Scientist: The target is holo-[acyl-carrier-protein] synthase from Lachnospiraceae: MILGIGCDLLEIGRMERLLRRRTGLNRIFTERELSHAAGRSAVLAGDFCVKEALSKAFGTGLSAFSLPEVEVLRDPAGKPYVVLYGRARALYERLGGRRILVSISDTRELVMAQALLEG

The starting antibody Fv, numbered sequentially along each chain, is: VH: QVQLVQSGAEVKKPGASVKVSCKASGYNIEVTKMNWMRQAPGQGLEWMGWIFEFADKTTYADKFQGRVTFTLDTSISTAYMELSRLRSDDTAVYYCARLGVKDDFSNDDDVIWGQGTLVTVSS VL: DVVMTQSPLSLPVTLGQPASISCRSSQSLYQGNRISLLHWYLQKPGQSPQLLIYLESNRASGVPDRFSGSGSGTDFTLKISRVEAEDVGVYYCMQLPYNIYTFGQGTKLEIK

Predicted starting complex, target first:
């Protein structure tokens, strides 16, 4: 049963500007996310979009958990998936979640992500 | 040290607007939510909303929708709250705050409040 | 709208004695899940509020273990096992589900 769906768009240029400041990234990203991206703005922009898309799929927006509590990783085939911690995990369990599916697509200038919560 | 330093007290007439500033030091205000609260004399705390600049998202409490605007100027690390069409019952101390909840990813306490700005609305 | 109701609103306590503050939500903060989005703050005289308890029962960094939180459904409790002089102030419960933050009215704790 589909409990929720969300999507988000982000201009990659916003992430490029944030990376030039080089501060505060740990408020959004985990160390594994930062290490995997290796400074690539489009990768981090996609990871952020997944976090926000999931917040919409939960129906709560970004107030219910901190952004690093949704960790966006890749499997060996390169497909994105999420790992939840803390309040994000508690909320997922409260909603009766059984699986989260995510997808990321980008162009030169934009990234989009989708998140689907199954129960 | 992480600090939020607010602008000074203001006295306004009914119908006017007020713009309270909140200067952050020691962290990047773009990457966290900046909350605004107020506390009328002898009353409890009231949440007004938050702005998250990187996410390009602003949320206003229903009571203030249409009268309040949050903005940031990241070049001077300063957040602003503007409240329009002031009434006498808008007399309160206004606070900016970073209202996080400690998580396993933060090395520091996530909660910081500004010192408060008294706004008095009287004829 | 969710309404958070605290009791008592005024709480005089003898030093060294326990104290208990209740917070009731007009709506359930969760639907069968074990963790609520309820927090407790203390505003000491002349200071900005500080976080005491997050997610119903977790103590914030630096908060003494004499403070504890509990609850179920719509009813939540903050307990102080032994009140000390530094515990004076106004205690607020606060919840944040659905992008909306709501504070209780506050409980003023005083030493008799």
């Amino acid at each position: 049963m589909i409990l929720g769906i969300g999507c988000d768009l982000l201009e990659i240029g916003r992430m490029e500007r944030l990376l030039r400041r080089r501060t505060g990234l740990n408020r959004i990203f985990t160390e594994r996310e930062l290490s995997h991206a290796a400074g690539r703005s489009a990768v981090l922009a996609g990871d952020f979009c997944v976090k926000e898309a999931l917040s919409k799929a939960f129906g709560t927006g970004l107030s219910a958990f901190s952004l690093p509590e949704v960790e966006v990783l890749r499997d060996p085939a390169g497909k994105p998936y999420v790992v939840l911690y803390g309040r994000a995990r508690a909320l997922y369990e409260r909603l009766g979640g059984r699986r989260i599916l995510v997808s990321i697509s980008d162009t030169r200038e934009l990234v989009m992500a989708q998140a689907l919560l199954e129960g | 040290q992480v600090q939020l330093v607010q602008s000074g007290a203001e006295v306004k007439k009914p119908g006017a607007s007020v713009k309270v500033s909140c200067k952050a030091s020691g962290y990047n205000i773009e990457v966290t939510k900046m909350n605004w609260m107020r506390q009328a004399p002898g009353q409890g705390l009231e949440w007004m909303g938050w702005i998250f600049e990187f996410a390009d998202k602003t949320t206003y409490a229903d009571k203030f929708q249409g009268r309040v605007t949050f903005t940031l100027d990241t070049s001077i690390s300063t957040a602003y709250m503007e409240l329009s069409r002031l009434r006498s019952d808008d007399t309160a101390v206004y606070y900016c705050a970073r209202l996080g909840v400690k998580d396993d990813f933060s090395n520091d306490d996530d909660v910081i409040w500004g010192q408060g700005t008294l706004v008095t609305v009287s004829s | 709208d969710v309404v958070m109701t605290q009791s008592p609103l005024s709480l005089p306590v003898t030093l060294g004695q326990p104290a208990s503050i209740s917070c009731r939500s007009s709506q359930s903060l969760y639907q069968g899940n074990r963790i609520s989005l309820l927090h407790w703050y203390l505003q000491k005289p002349g200071q900005s509020p500080q976080l005491l308890i997050y997610l119903e029962s977790n103590r914030a960094s630096g908060v003494p273990d004499r403070f504890s939180g509990s609850g179920s459904g719509t009813d939540f409790t903050l307990k102080i096992s032994r009140v000390e002089a530094e515990d004076v102030g106004v205690y607020y419960c606060m919840q944040l589900p659905y992008n909306i933050y709501t504070f209780g009215q506050g409980t003023k704790l005083e030493i008799k």

Colleague: All the structures and binding effects we discuss are computed, not measured.

Scientist: What does heavy D110E do?

Colleague: Predicted affinity falls, so the aspartate stays. Heavy D110, in CDR-H3, forms a salt bridge with target R27, whereas glutamate finds no steady partner. Light N99 also loses its hydrogen bond to target S63. The charge is unchanged, so the extra methylene probably puts the carboxylate out of position.

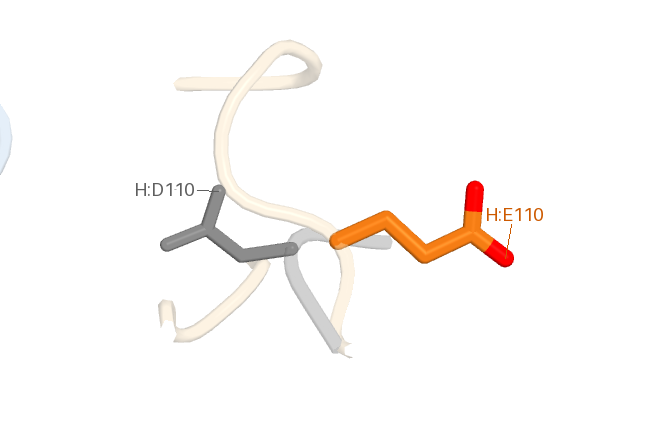
Heavy D110E is shown with the old side chain gray and the new one orange; target residues, blue in close-ups, are too distant to appear here. Here and below, any dashes link polar atoms that lie close in one sampled model; the discussion ignores those that don't recur across predictions.

Scientist: How does light N99D fare?

Colleague: It scores above the start and becomes the best design so far. In CDR-L3, the asparagine rests against target G61 and hydrogen-bonds to S63. Aspartate keeps both contacts and adds hydrogen bonds to the backbone of target L62 and S63. Its own backbone and that of light Y98 bond to the backbone of target T60, and light Y54 meets target R87. A carboxylate, with both oxygens able to accept hydrogen bonds, plausibly suits this loop's backbone NH groups.

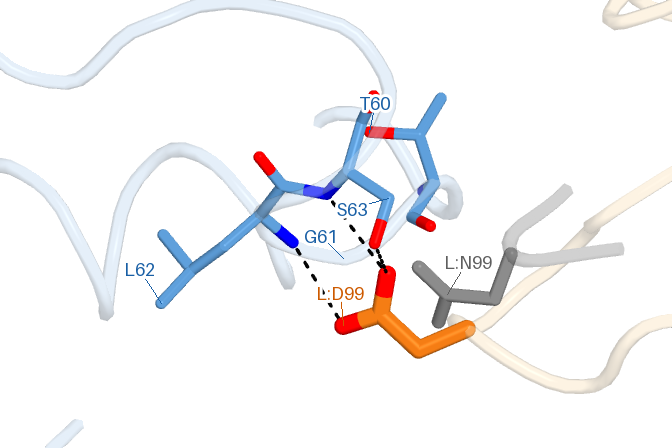
Light N99D is shown with target T60, G61, L62 and S63.

Scientist: And heavy D103R, on that background?

Colleague: Predicted binding is weaker, and the change is dropped. Heavy D103, in CDR-H3, hydrogen-bonds to target S66. Arginine still touches that serine but loses the bond and lies against target R27, while heavy F105 loses contact with target P68. The missing bond and the neighboring positive charges may both contribute.

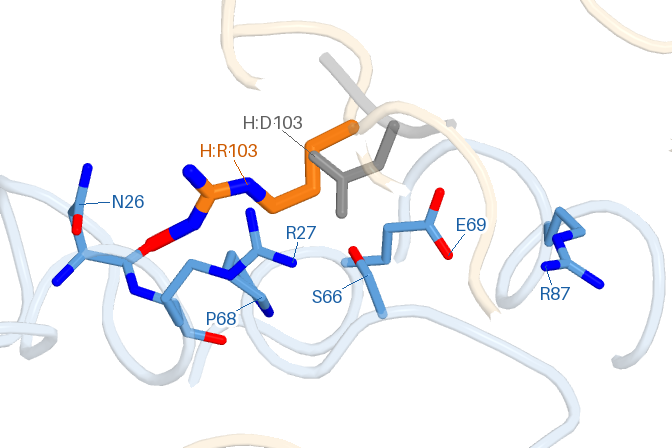
Heavy D103R is shown with nearby target residues, including R27, S66 and P68.

Scientist: What about light Q31I together with light P97V?

Colleague: Predicted affinity rises, and both changes carry forward. In CDR-L1, glutamine has no stable contact, but isoleucine nestles against R87 and L91 on a target helix. In CDR-L3, proline grazes target G59 and T60, and valine makes no lasting contact. Light Y30, light N33 and heavy F52 gain contacts with target R94, A90 and L67 respectively, while light I35, L37 and Y54 lose some packing. Hydrophobic contact with the helix is a plausible explanation, but this mutant cannot separate the two changes.

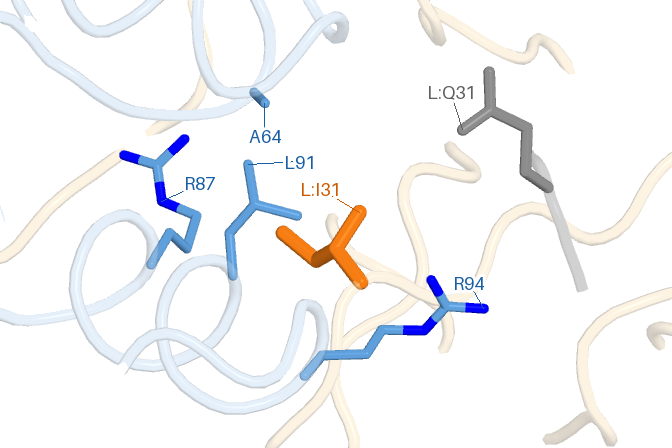
Light Q31I is shown with target A64, R87, L91 and R94.

Scientist: What happens with heavy F105G plus light I31F?

Colleague: That mutant scores far below the best design so far, so neither change is kept. Heavy F105, in CDR-H3, lies against target P68, E69 and Y85, and glycine has no side chain to replace the ring. Phenylalanine at light 31 loses the isoleucine's contacts with target R87 and L91, and light Y30, N33 and L37 lose packing too. Two patches suffer together, so the blame cannot be divided.

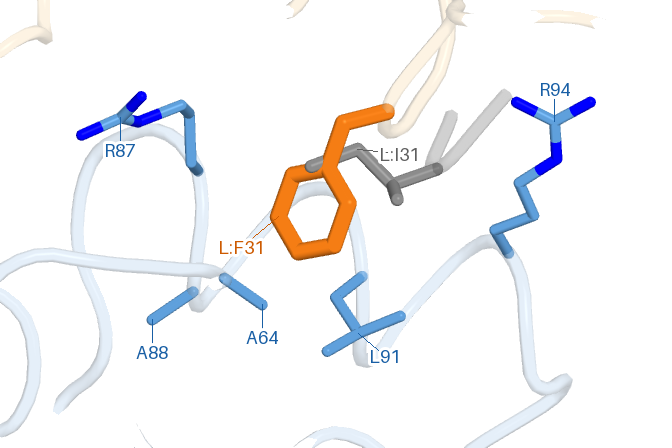
Light I31F is shown with target A64, R87, A88, L91 and R94.

Scientist: How about heavy E30W?

Colleague: It is predicted to be very damaging, and glutamate stays. This CDR-H1 residue trades a salt bridge with target R21 for packing against R17, L18 and R21. Heavy V101 and K102 gain backbone hydrogen bonds to target R87, but heavy K33, heavy F52 and light Y30 lose contacts. The new packing apparently cannot make up for the lost charge pair and the shifts elsewhere.

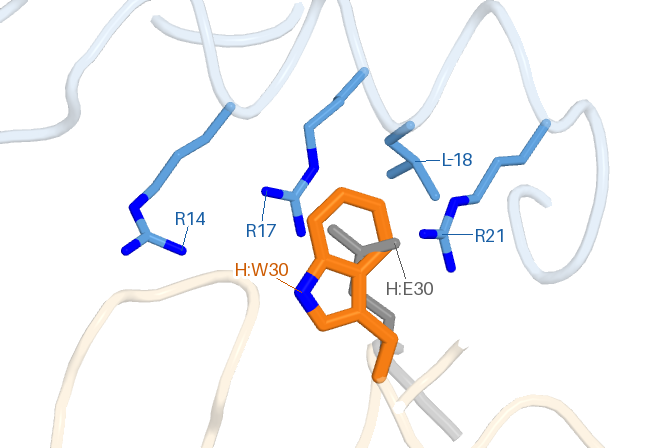
Heavy E30W is shown with target R14, R17, L18 and R21.

Scientist: What is the effect of light L37Y?

Colleague: Predicted affinity falls sharply, so leucine is retained. In CDR-L1, it sits against target A64. Tyrosine instead touches target T60 and hydrogen-bonds to the backbone of F58. Meanwhile, heavy E53 loses a salt bridge with target R14, and heavy F105 and light Y30 lose packing. Accommodating the larger ring may disturb the fit of both chains.

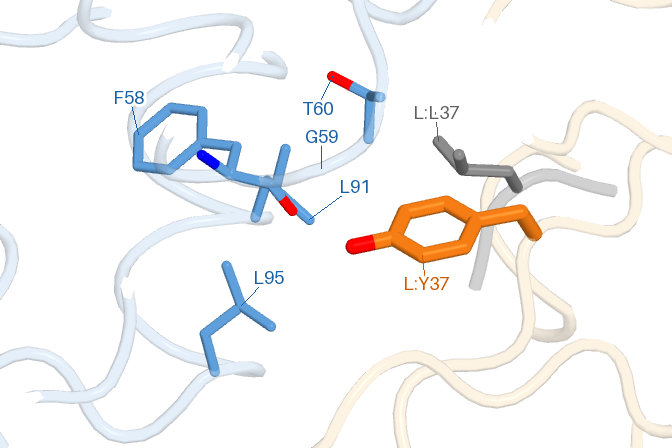
Light L37Y is shown with target F58, G59, T60, L91 and L95.

Scientist: And heavy V31W?

Colleague: Predicted binding is much weaker, and valine stays. In CDR-H1, it fits among target L18, G24, R27 and I28. Tryptophan is probably too large for that space, but the mutant cannot be placed reliably on the target, so its contacts are uncertain.

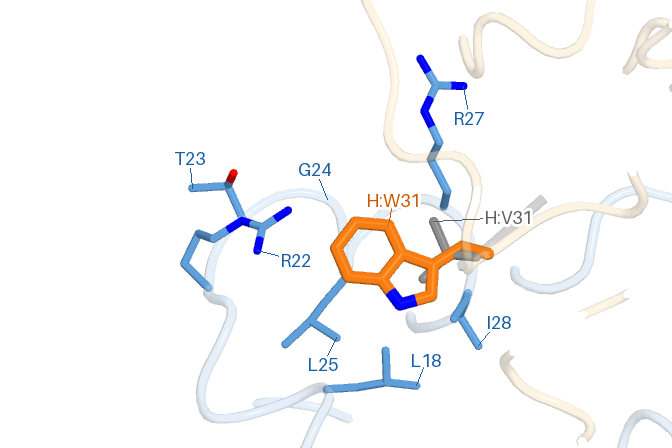
Heavy V31W is shown with surrounding target residues, including L18, G24, R27 and I28.

Scientist: What does light I31Y do on its own?

Colleague: It scores below the best design so far and is set aside. Tyrosine fails to hold the isoleucine's contacts with target R87 and L91, while light Y30 lets go of target R94 and light N33 of target A90. As with phenylalanine, an aromatic ring seems to seat this loop less well than a compact, branched side chain.

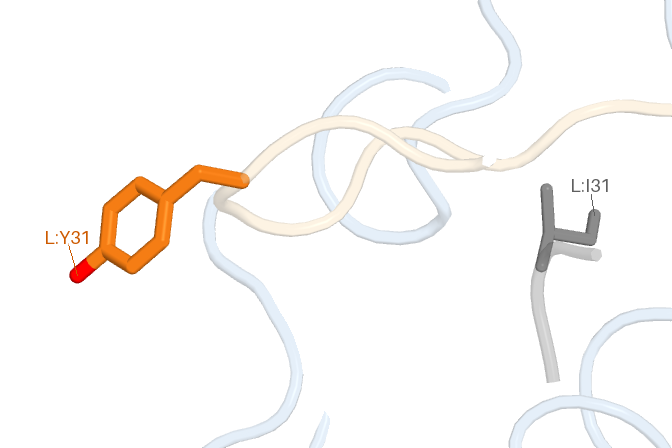
Light I31Y is shown with no target residue near enough to draw.

Scientist: How does light L96N compare?

Colleague: It is predicted to be advantageous, making this mutant the best design so far. Leucine, in CDR-L3, rests on target S63, while asparagine only brushes S63 and A64. Heavy K33 loses its hydrogen bond to target S63, and light Y98 loses packing with target G59 and its backbone bond with T60. These contacts do not explain the gain.

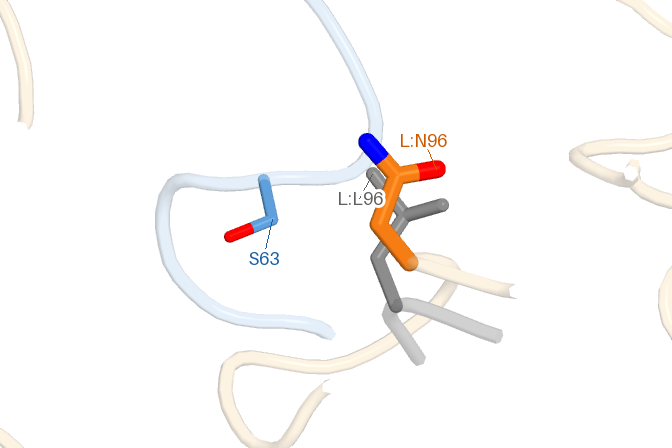
Light L96N is shown with target S63.

Scientist: What about light S28N?

Colleague: Predicted affinity is about the same, and serine stays. Either residue at this CDR-L1 position only skims target R94, which may be why a small polar swap matters so little.

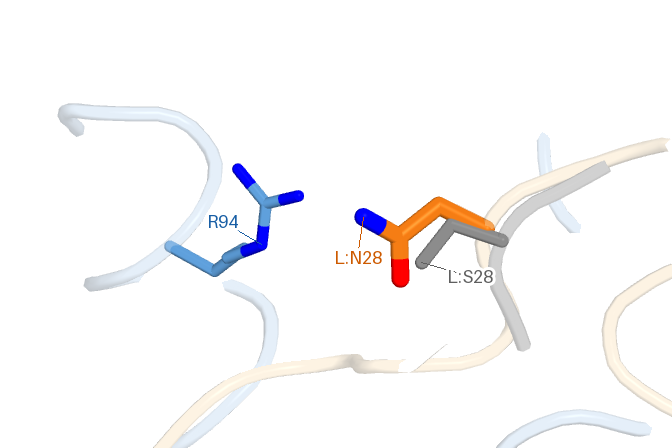
Light S28N is shown with target R94.

Scientist: And light S28R combined with light I31M?

Colleague: Predicted affinity falls steeply, and both are discarded. Arginine loses the serine's faint contact with target R94. Methionine touches target L95, giving up the isoleucine's packing with R87 and L91 and the backbone hydrogen bond it now has with L91. Elsewhere, heavy K57 gains a salt bridge with target E52 but approaches the like-charged target K56, and heavy D56 nears target E11. Heavy K33 and F52 lose contacts as well. The interface seems to shift broadly, though neither change can be singled out.

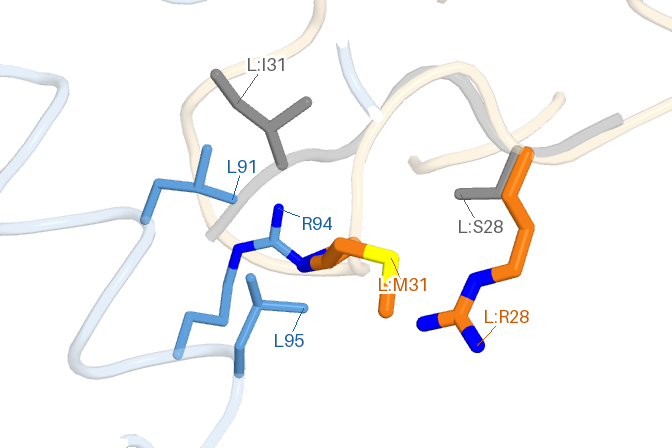
Light I31M and S28R are shown with target L91, R94 and L95.

Scientist: How does heavy S106D fare?

Colleague: It is predicted to be tolerated, with no clear gain, so serine remains. In CDR-H3, the serine grazes target R27, and aspartate forms no steady contact despite its complementary charge. Heavy D103 gains packing with target S66 but loses a salt bridge with R87, and heavy D104 approaches the like-charged target E69. These shifts appear to have little net effect.

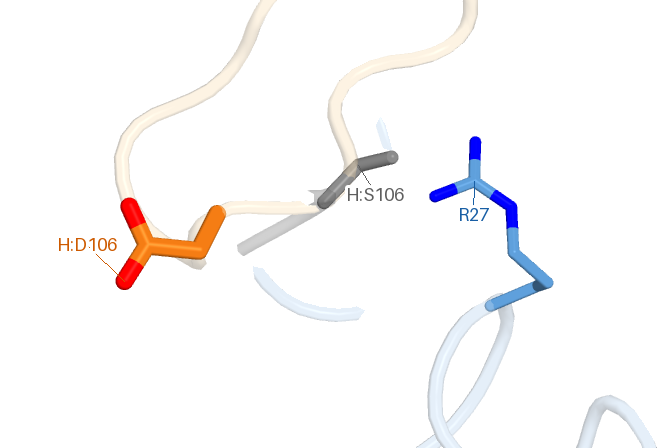
Heavy S106D is shown with target R27.

Scientist: What happens with heavy F54E?

Colleague: Predicted binding is far weaker, so phenylalanine is kept. From CDR-H2, its ring fills a largely hydrophobic pocket formed by target L10, R14, M15, L18, I28 and F48. With glutamate, the antibody sits differently and this residue lies against target R27. Burying a charge in that pocket is probably too costly.

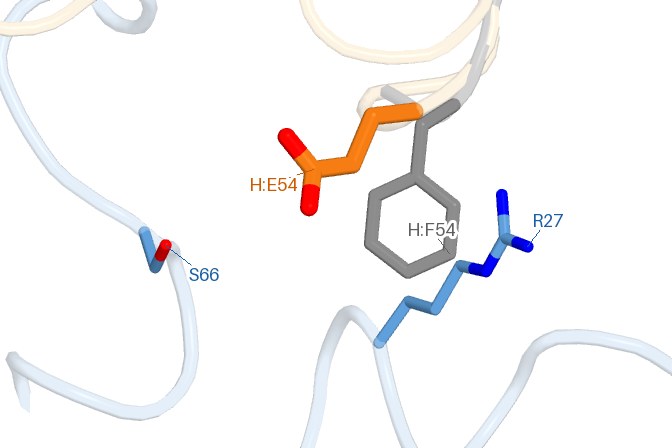
Heavy F54E is shown with target R27 and S66.

Scientist: Which design stands highest overall?

Colleague: The one carrying light Q31I, L96N, P97V and N99D, with the heavy chain unchanged. It scores far above the start, and its interface is predicted with confidence: VH: QVQLVQSGAEVKKPGASVKVSCKASGYNIEVTKMNWMRQAPGQGLEWMGWIFEFADKTTYADKFQGRVTFTLDTSISTAYMELSRLRSDDTAVYYCARLGVKDDFSNDDDVIWGQGTLVTVSS VL: DVVMTQSPLSLPVTLGQPASISCRSSQSLYIGNRISLLHWYLQKPGQSPQLLIYLESNRASGVPDRFSGSGSGTDFTLKISRVEAEDVGVYYCMQNVYDIYTFGQGTKLEIK

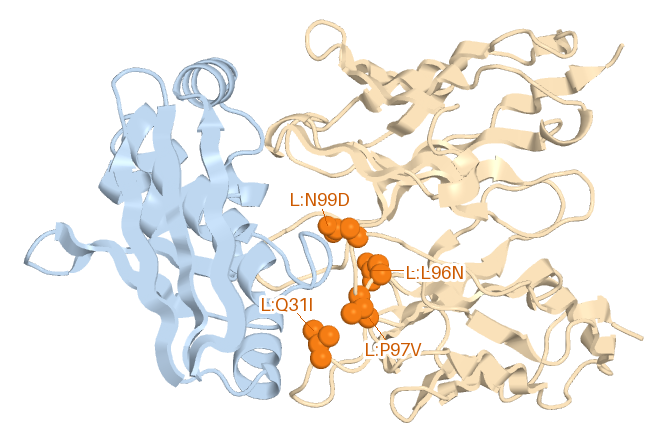
The final complex is shown with the target pale blue, the binder pale orange and the side chains that differ from the start as orange spheres.

Scientist: So what does this target want from a binder?

Colleague: The predictions favor nonpolar side chains matched to their sites. On the heavy chain, that means aromatic F54 in the hydrophobic pocket, small V31 beside target L18 and I28, and probably aromatic F105 against target P68 and Y85. On the light chain, it means branched I31 against target R87 and L91, and leucine at 37 against target A64.

They also favor well-placed acids: light D99 at the target's T60 to S63 loop, heavy D110 at target R27, and heavy D103 near target S66 and R87. Glutamate is preferred to tryptophan at heavy 30, although its salt bridge is absent from the final model. Asparagine is preferred to leucine at light 96, for unclear reasons.

They argue against large rings at heavy 31, light 31 and light 37, an acid at heavy 54, arginine at heavy 103, and a longer acid at heavy 110.